User: The target is a bacterial DUF6915 domain-containing protein: MAHPYHHAVSSARTFGGQPEEYLPIHNWFDQTKAHLPDVRHRALLHSSFGIFLCEQVFGATLTLATGRQVPVRLIGEQHVREDMGGEIPTVQDWLGDLPLRPWMTRGAARLSEEGT

The starting antibody Fv, numbered sequentially along each chain: VH: EVQLQESGPSLVKPSQTLSLTCSVTGDSVTSLSWSWIRKFPGNKLEYMGYIFTLGSTYYHPSLKSRISITRDTSKNQHYLQLSSVTTEDTATYYCANLYEGYWGEGTLVTVSA VL: DIVLTQSPATLSVTPGDSVSLSCRASQSIDIDLHWYQQKSHESPRLLIKYASSRMSGIPSRFSGSGSGTDFTLSINSVETEDFGMYFCQQGFSKPYTFGGGTKLEIK

Expert: Every effect rests on a model's assessment of the interface, so structures and outcomes alike are computed, not measured.

User: Are tyrosine in place of light Asp30, proline in place of light Asp32 and valine in place of light Tyr50 an improvement?

Expert: No, a large predicted setback. Asp30 pairs with target Arg73 and Tyr50 rests on target Thr14 and Phe15. The variant cannot be placed reliably, so the cause stays open.

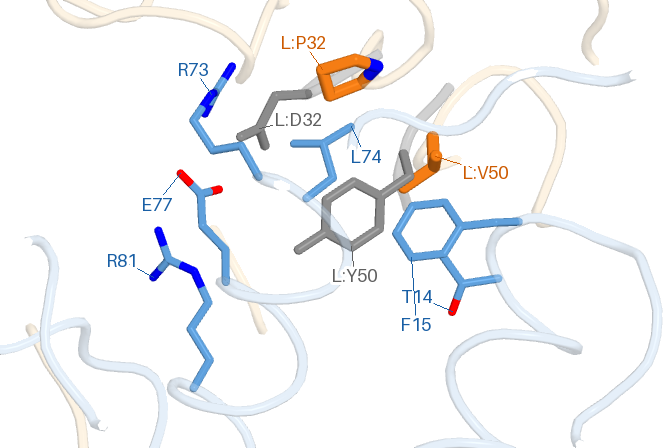
Light Val50 and Pro32 near target Thr14, Phe15, Arg73 and Glu77, with old side chains gray, new ones orange and target residues blue. Each close-up shows one of several predicted models, with close polar atoms joined by dashes; the description keeps to bonds found in a majority of the models.

User: True or false: isoleucine in place of heavy Leu54 with arginine in place of heavy Tyr99 binds less tightly.

Expert: True, far less, as modelled. Ile54 loses target Met84 and Trp94. Arg99 gives up target Glu82 and Gly86 and probably repels target Arg81.

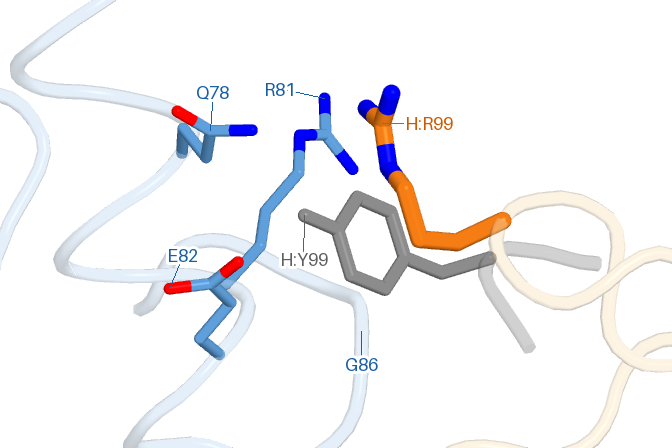
Heavy Arg99 with target Arg81, Glu82 and Gly86.

User: Do aspartate in place of light Gly91 and lysine in place of light Tyr96 push affinity up or down?

Expert: Up, by prediction, giving a new incumbent. Gly91 only grazes target Arg81, whereas Asp91 forms a salt bridge with it. Lys96 trades tyrosine's hydrogen bonds for a salt bridge to target Glu87. Matching these charges apparently outweighs having Lys96 near Arg81.

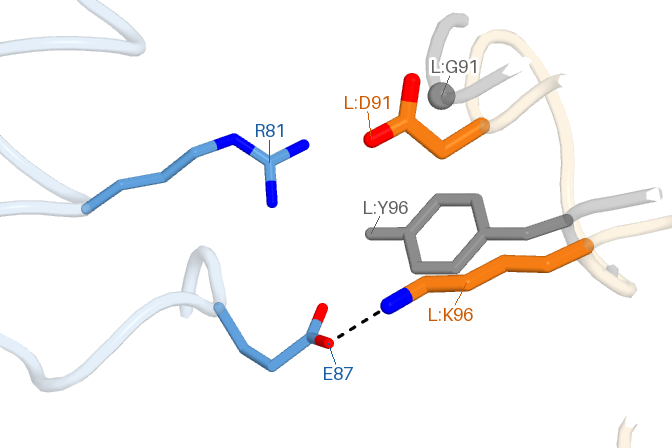
Light Lys96 and Asp91 with target Arg81 and Glu87.

User: Do isoleucine in place of light Asp32, phenylalanine in place of light Asp91 and serine in place of light Phe92 weaken binding?

Expert: No, predicted binding is about unchanged. Salt bridges to target Arg73 and Arg81 go, as does Phe92's packing. In possible compensation, Ile32 meets target Leu74, Phe91 lies against Arg81, and a like-charge pairing with target Glu77 disappears.

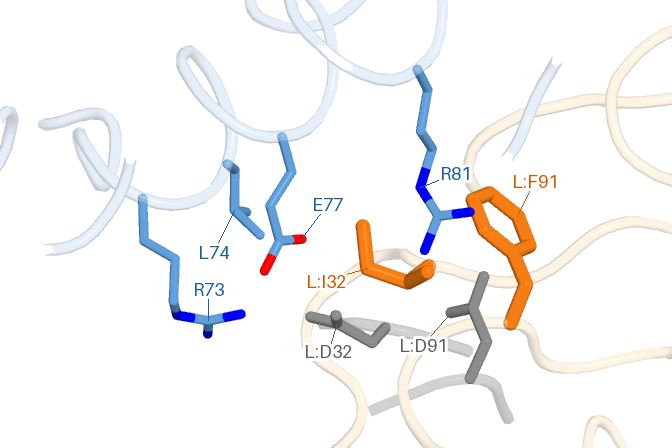
Light Ile32 and Phe91 with target Arg73, Leu74, Glu77 and Arg81.

User: Gain, loss or no change from tyrosine in place of heavy Glu100?

Expert: A predicted gain, and it is carried forward. Glu100 has no stable contact, and Tyr100 only brushes target Arg81, Glu82, Gly85 and Gly86. That explains little, though removing a negative charge near Glu82 may help.

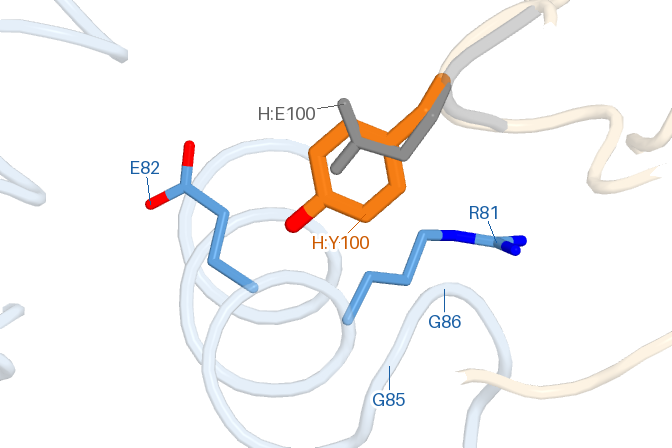
Heavy Tyr100 with target Arg81, Glu82, Gly85 and Gly86.

User: Do tyrosine in place of heavy Ser33, asparagine in place of light Ser53 and leucine in place of light Phe92 improve on the incumbent?

Expert: No, they are predicted to be far worse. Tyr33 reaches target Asp93 but loses the backbone hydrogen bond to target Gly85, and heavy Phe52 leaves target Glu87 and Pro89, suggesting crowding. Asn53 loses the hydrogen bond to target Thr14, and Leu92 leaves target Arg73.

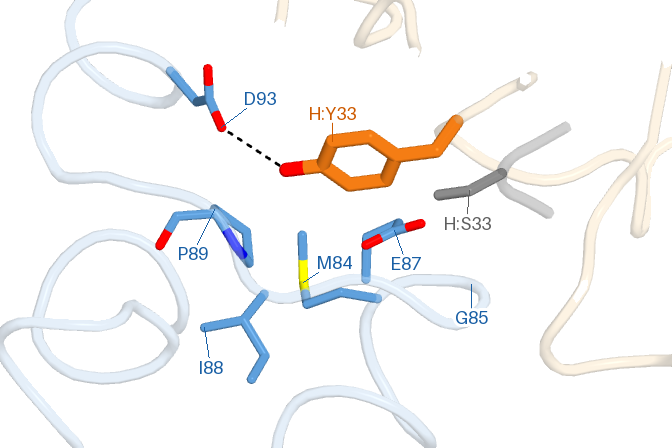
Heavy Tyr33 with target Gly85, Glu87, Pro89 and Asp93.

User: True or false: arginine in place of heavy Tyr50, alanine in place of heavy Ser56 and leucine in place of light Ser53 loosen binding.

Expert: True, sharply, in the prediction. Arg50 scarcely reaches target Glu87, where tyrosine packs. Ala56 and Leu53 lack the hydroxyls that bond to target Asp93 and Thr14, and light Tyr50 loses target Thr14 and Phe15.

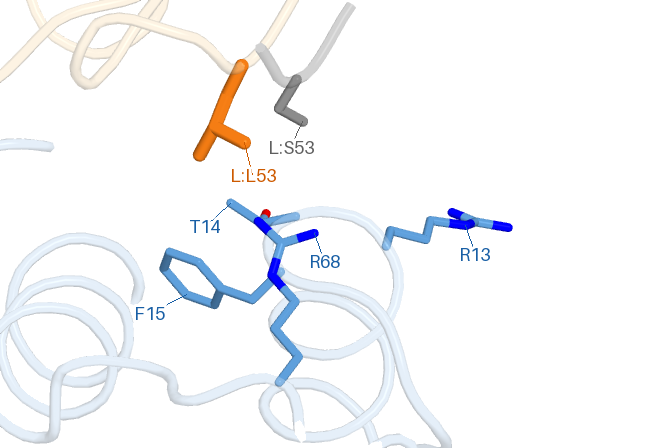
Light Leu53 with target Arg13, Thr14 and Phe15.

User: Does tyrosine in place of light Phe92 move affinity up or down?

Expert: Neither, the model suggests. Both rings lie against target Arg73, and the hydroxyl adds no evident bond.

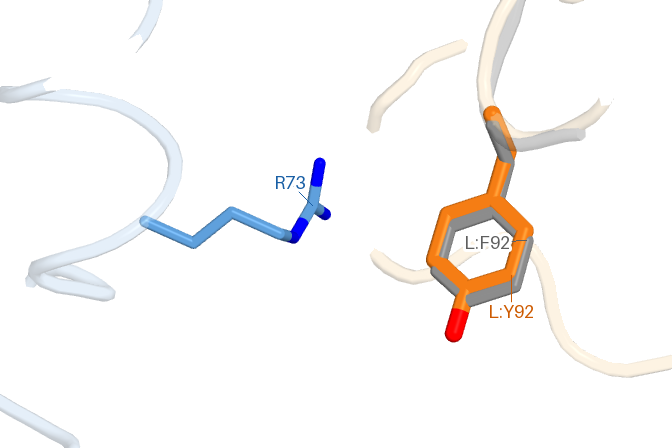
Light Tyr92 with target Arg73.

User: Do tryptophan in place of heavy Phe52 and alanine in place of light Asp32 make a weaker binder?

Expert: Yes, weaker as computed. The bulkier Trp52 loses target Glu87, while heavy Leu54 loses target Met84 and Asp93. Both light-chain salt bridges to target Arg73, from Asp30 and Asp32, also vanish.

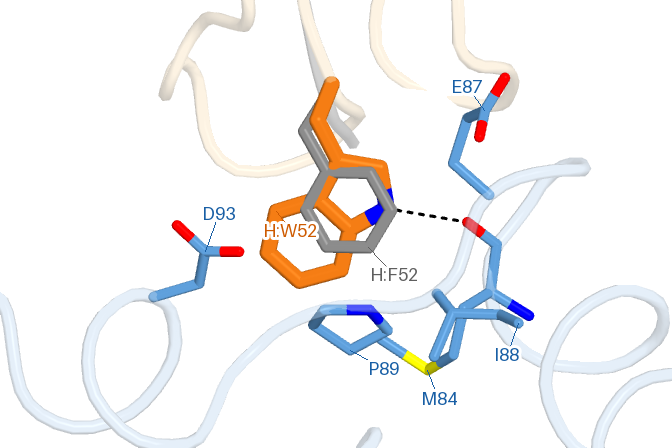
Heavy Trp52 with target Met84, Glu87, Pro89 and Asp93.

User: Gain, loss or no change from aspartate in place of heavy Ser33, phenylalanine in place of heavy Tyr100 and methionine in place of light Ser53?

Expert: A large predicted loss, with no trustworthy binding arrangement. Asp33 would bring negative charge beside target Glu87, and Met53 lacks serine's hydroxyl for target Thr14, but these explanations are conjecture.

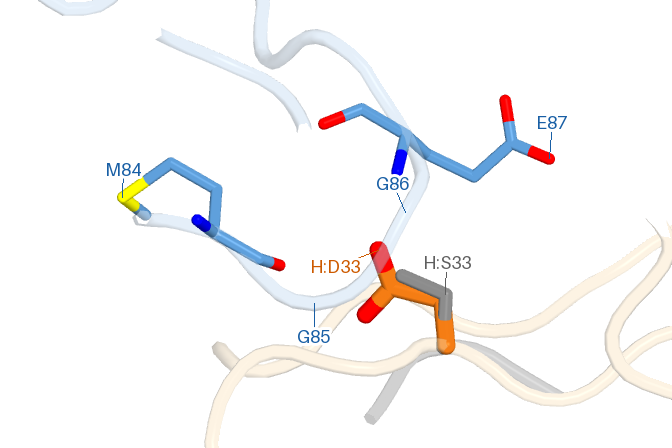
Heavy Asp33, overlaid on the earlier design's pose, with target Met84, Gly85 and Glu87.

User: Are asparagine in place of light Asp30 and serine in place of light Asp91 an improvement?

Expert: No, they are predicted to be on par. Their salt bridges to target Arg73 and Arg81 disappear without clear replacement, so neither seems essential here.

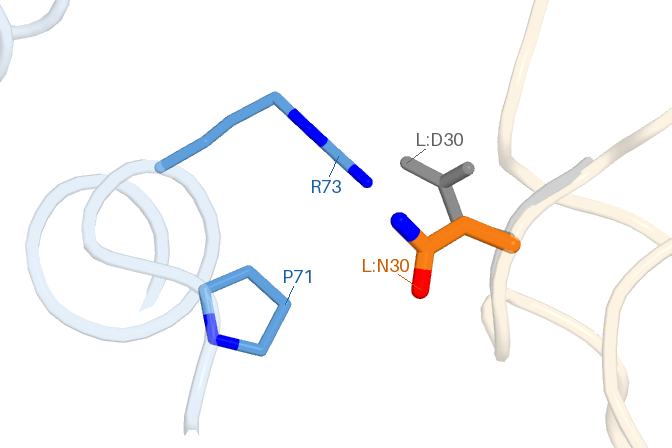
Light Asn30 with target Pro71 and Arg73.

User: True or false: phenylalanine in place of heavy Tyr50 with histidine in place of light Asp32 binds less tightly.

Expert: True, as modelled. Phe50 still meets target Glu87. His32 swaps the salt bridge to target Arg73 for contact with target Leu74 and a hydrogen bond to target Glu77. Nearby losses may matter: light Phe92 leaves Arg73, and heavy Phe52 leaves target Met84.

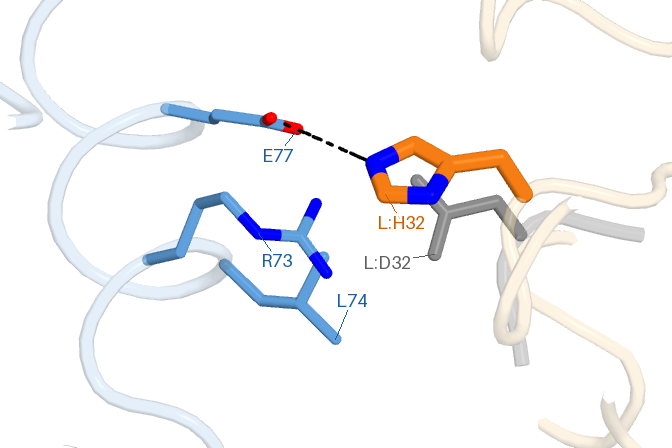
Light His32 with target Arg73, Leu74 and Glu77.

User: Do arginine in place of heavy Ser31 and threonine in place of heavy Ser33 push affinity up or down?

Expert: Neither direction, by prediction. Arg31, like serine, only skims target Gly85. Thr33 is evidently small enough to preserve the backbone bond to Gly85 and the packing against target Glu87.

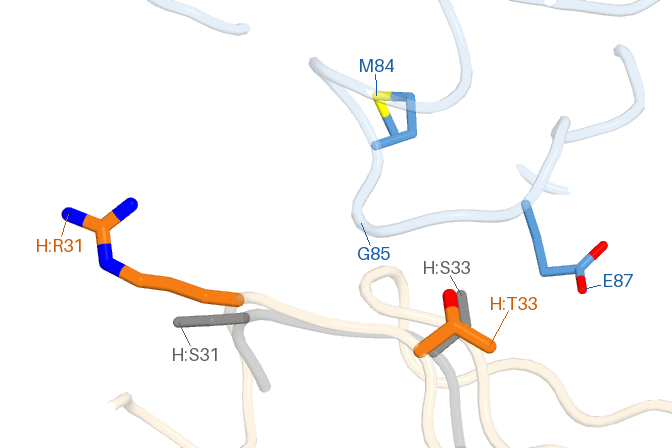
Heavy Thr33 and Arg31 with target Met84, Gly85 and Glu87.

User: Do tryptophan in place of heavy Ser31, phenylalanine in place of light Ser53 and methionine in place of light Phe92 weaken binding?

Expert: Yes, predicted binding is much weaker. Trp31 settles against target Gly85 and Phe53 against target Phe15, but light residues 50 and 53 both lose target Thr14, and Met92 leaves target Arg73. The added bulk apparently cannot compensate.

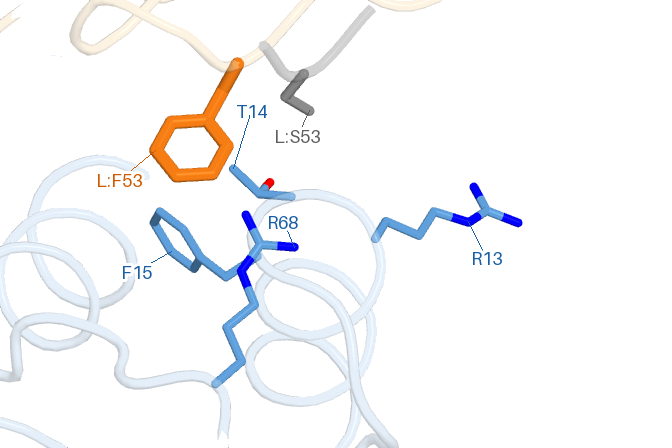
Light Phe53 with target Arg13, Thr14 and Phe15.

User: Gain, loss or no change from histidine in place of heavy Ser35, methionine in place of heavy Phe52 and methionine in place of heavy Thr53?

Expert: A predicted gain, and all three join the incumbent. His35 hydrogen-bonds to target Glu87, which serine hardly reaches. Met52 keeps target Pro89 and Asp93 but releases Met84 and Glu87, while Met53 replaces a hydrogen bond to that Met84's backbone with packing. Light Lys96 also no longer sits close to target Arg81.

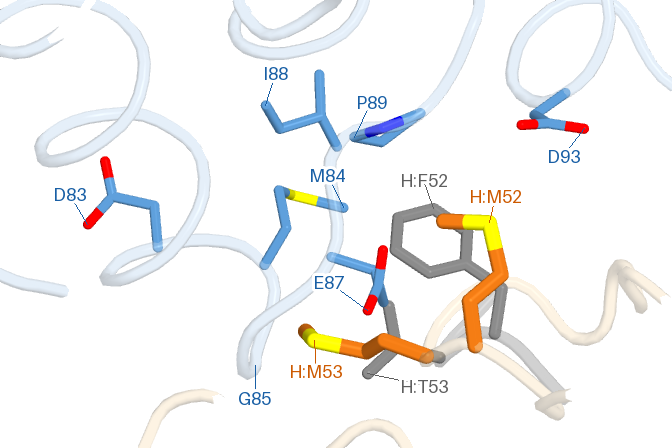
Heavy Met52 and Met53 with target Met84, Glu87, Pro89 and Asp93.

User: Are threonine in place of heavy Met53 and tyrosine in place of light Phe92 an improvement?

Expert: No, they are level in the prediction. Thr53 touches target Met84 and restores the bond to its backbone, while Tyr92 keeps target Arg73. Met53 therefore seems unnecessary for the preceding gain.

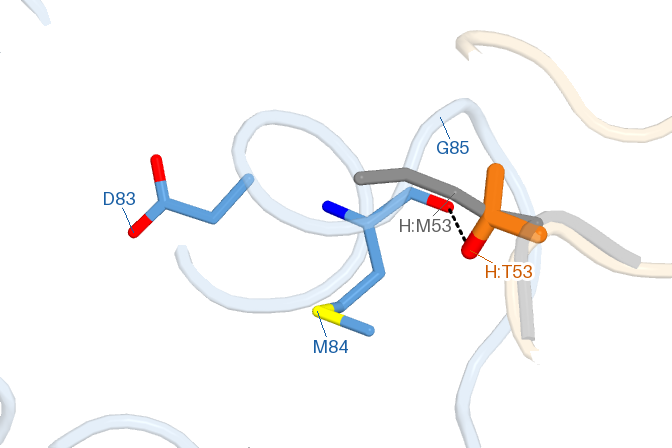
Heavy Thr53 with target Asp83, Met84 and Gly85.

User: True or false: asparagine in place of heavy Met52 binds less tightly.

Expert: False; modelled binding is roughly equal. A hydrogen bond to target Asp93 replaces packing against it and Pro89. With positions 52 and 53 both tolerant, His35 is the likeliest source of that gain, though it is never tested alone.

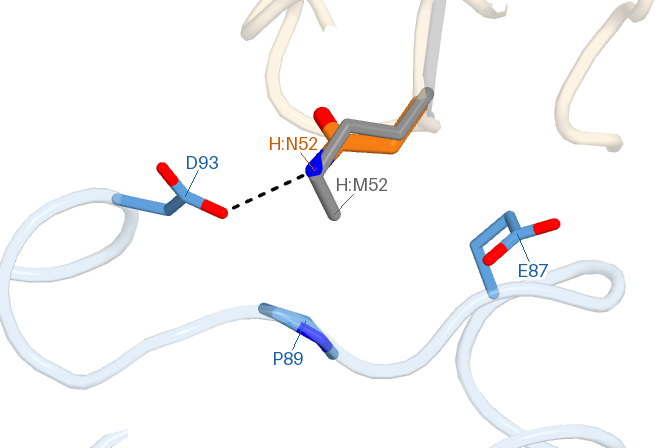
Heavy Asn52 with target Glu87, Pro89 and Asp93.

User: Do isoleucine in place of heavy Tyr50, histidine in place of heavy Tyr100 and glutamate in place of light Asp32 push affinity up or down?

Expert: Down, as predicted. Ile50 keeps target Glu87, and Glu32 keeps the salt bridge to target Arg73, but His100 has no lasting contact. Light Phe92 leaves Arg73, and like charges meet: light Asp91 near Glu87, light Lys96 near target Arg81.

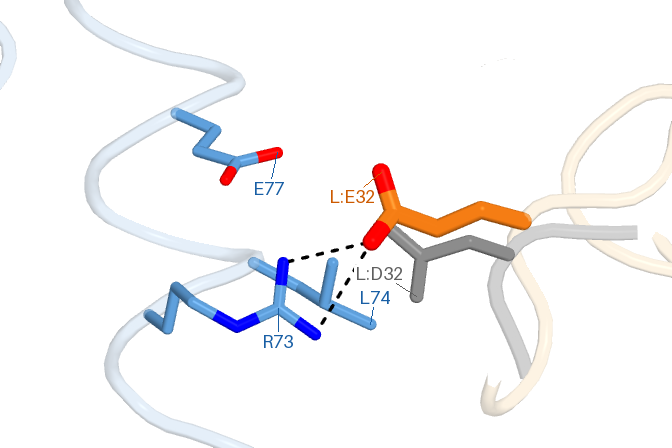
Light Glu32 with target Arg73, Leu74 and Glu77.

User: Which design is best overall, and what does this target want?

Expert: The incumbent with heavy His35, Met52, Met53 and Tyr100 and light Asp91 and Lys96 is predicted to bind far better than the start, with a confidently modelled interface: VH: EVQLQESGPSLVKPSQTLSLTCSVTGDSVTSLSWHWIRKFPGNKLEYMGYIMMLGSTYYHPSLKSRISITRDTSKNQHYLQLSSVTTEDTATYYCANLYYGYWGEGTLVTVSA VL: DIVLTQSPATLSVTPGDSVSLSCRASQSIDIDLHWYQQKSHESPRLLIKYASSRMSGIPSRFSGSGSGTDFTLSINSVETEDFGMYFCQQDFSKPKTFGGGTKLEIK

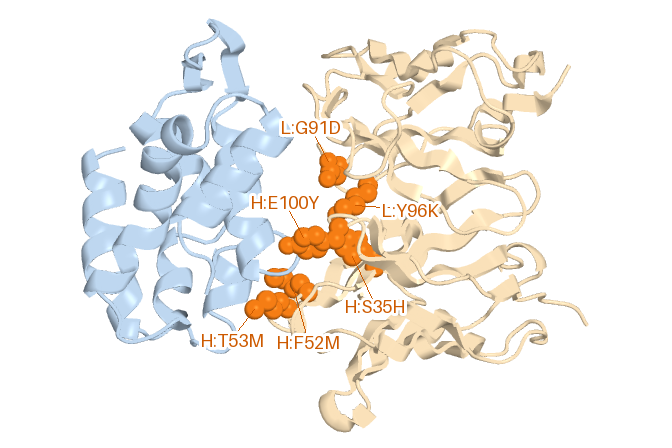
The final complex, target pale blue and binder pale orange, with mutated side chains as orange spheres.

The predictions favor surrounding target Glu87 with a positive charge at light 96, a hydrogen-bonding histidine at heavy 35 and tyrosine at heavy 50. Target Gly85 suits a small serine or threonine at heavy 33, with heavy Asn97 also bonding to its backbone. Heavy Leu54 covers the hydrophobic target Met84, Pro89 and Trp94, and heavy Ser56 bonds to target Asp93.

Near target Arg81, the predictions favor tyrosines at heavy 99 and 100, while light Asp91 appears replaceable. Target Arg73 suits an aromatic ring at light 92 and nearby aspartates, though none seems indispensable. Target Thr14 and Phe15 suit light Tyr50 and Ser53.

The predictions argue against bulk or negative charge at heavy 33, arginine at heavy 99, larger residues at light 53 and replacing heavy Tyr50. Each of those warnings comes from combined mutations, so individual blame remains uncertain.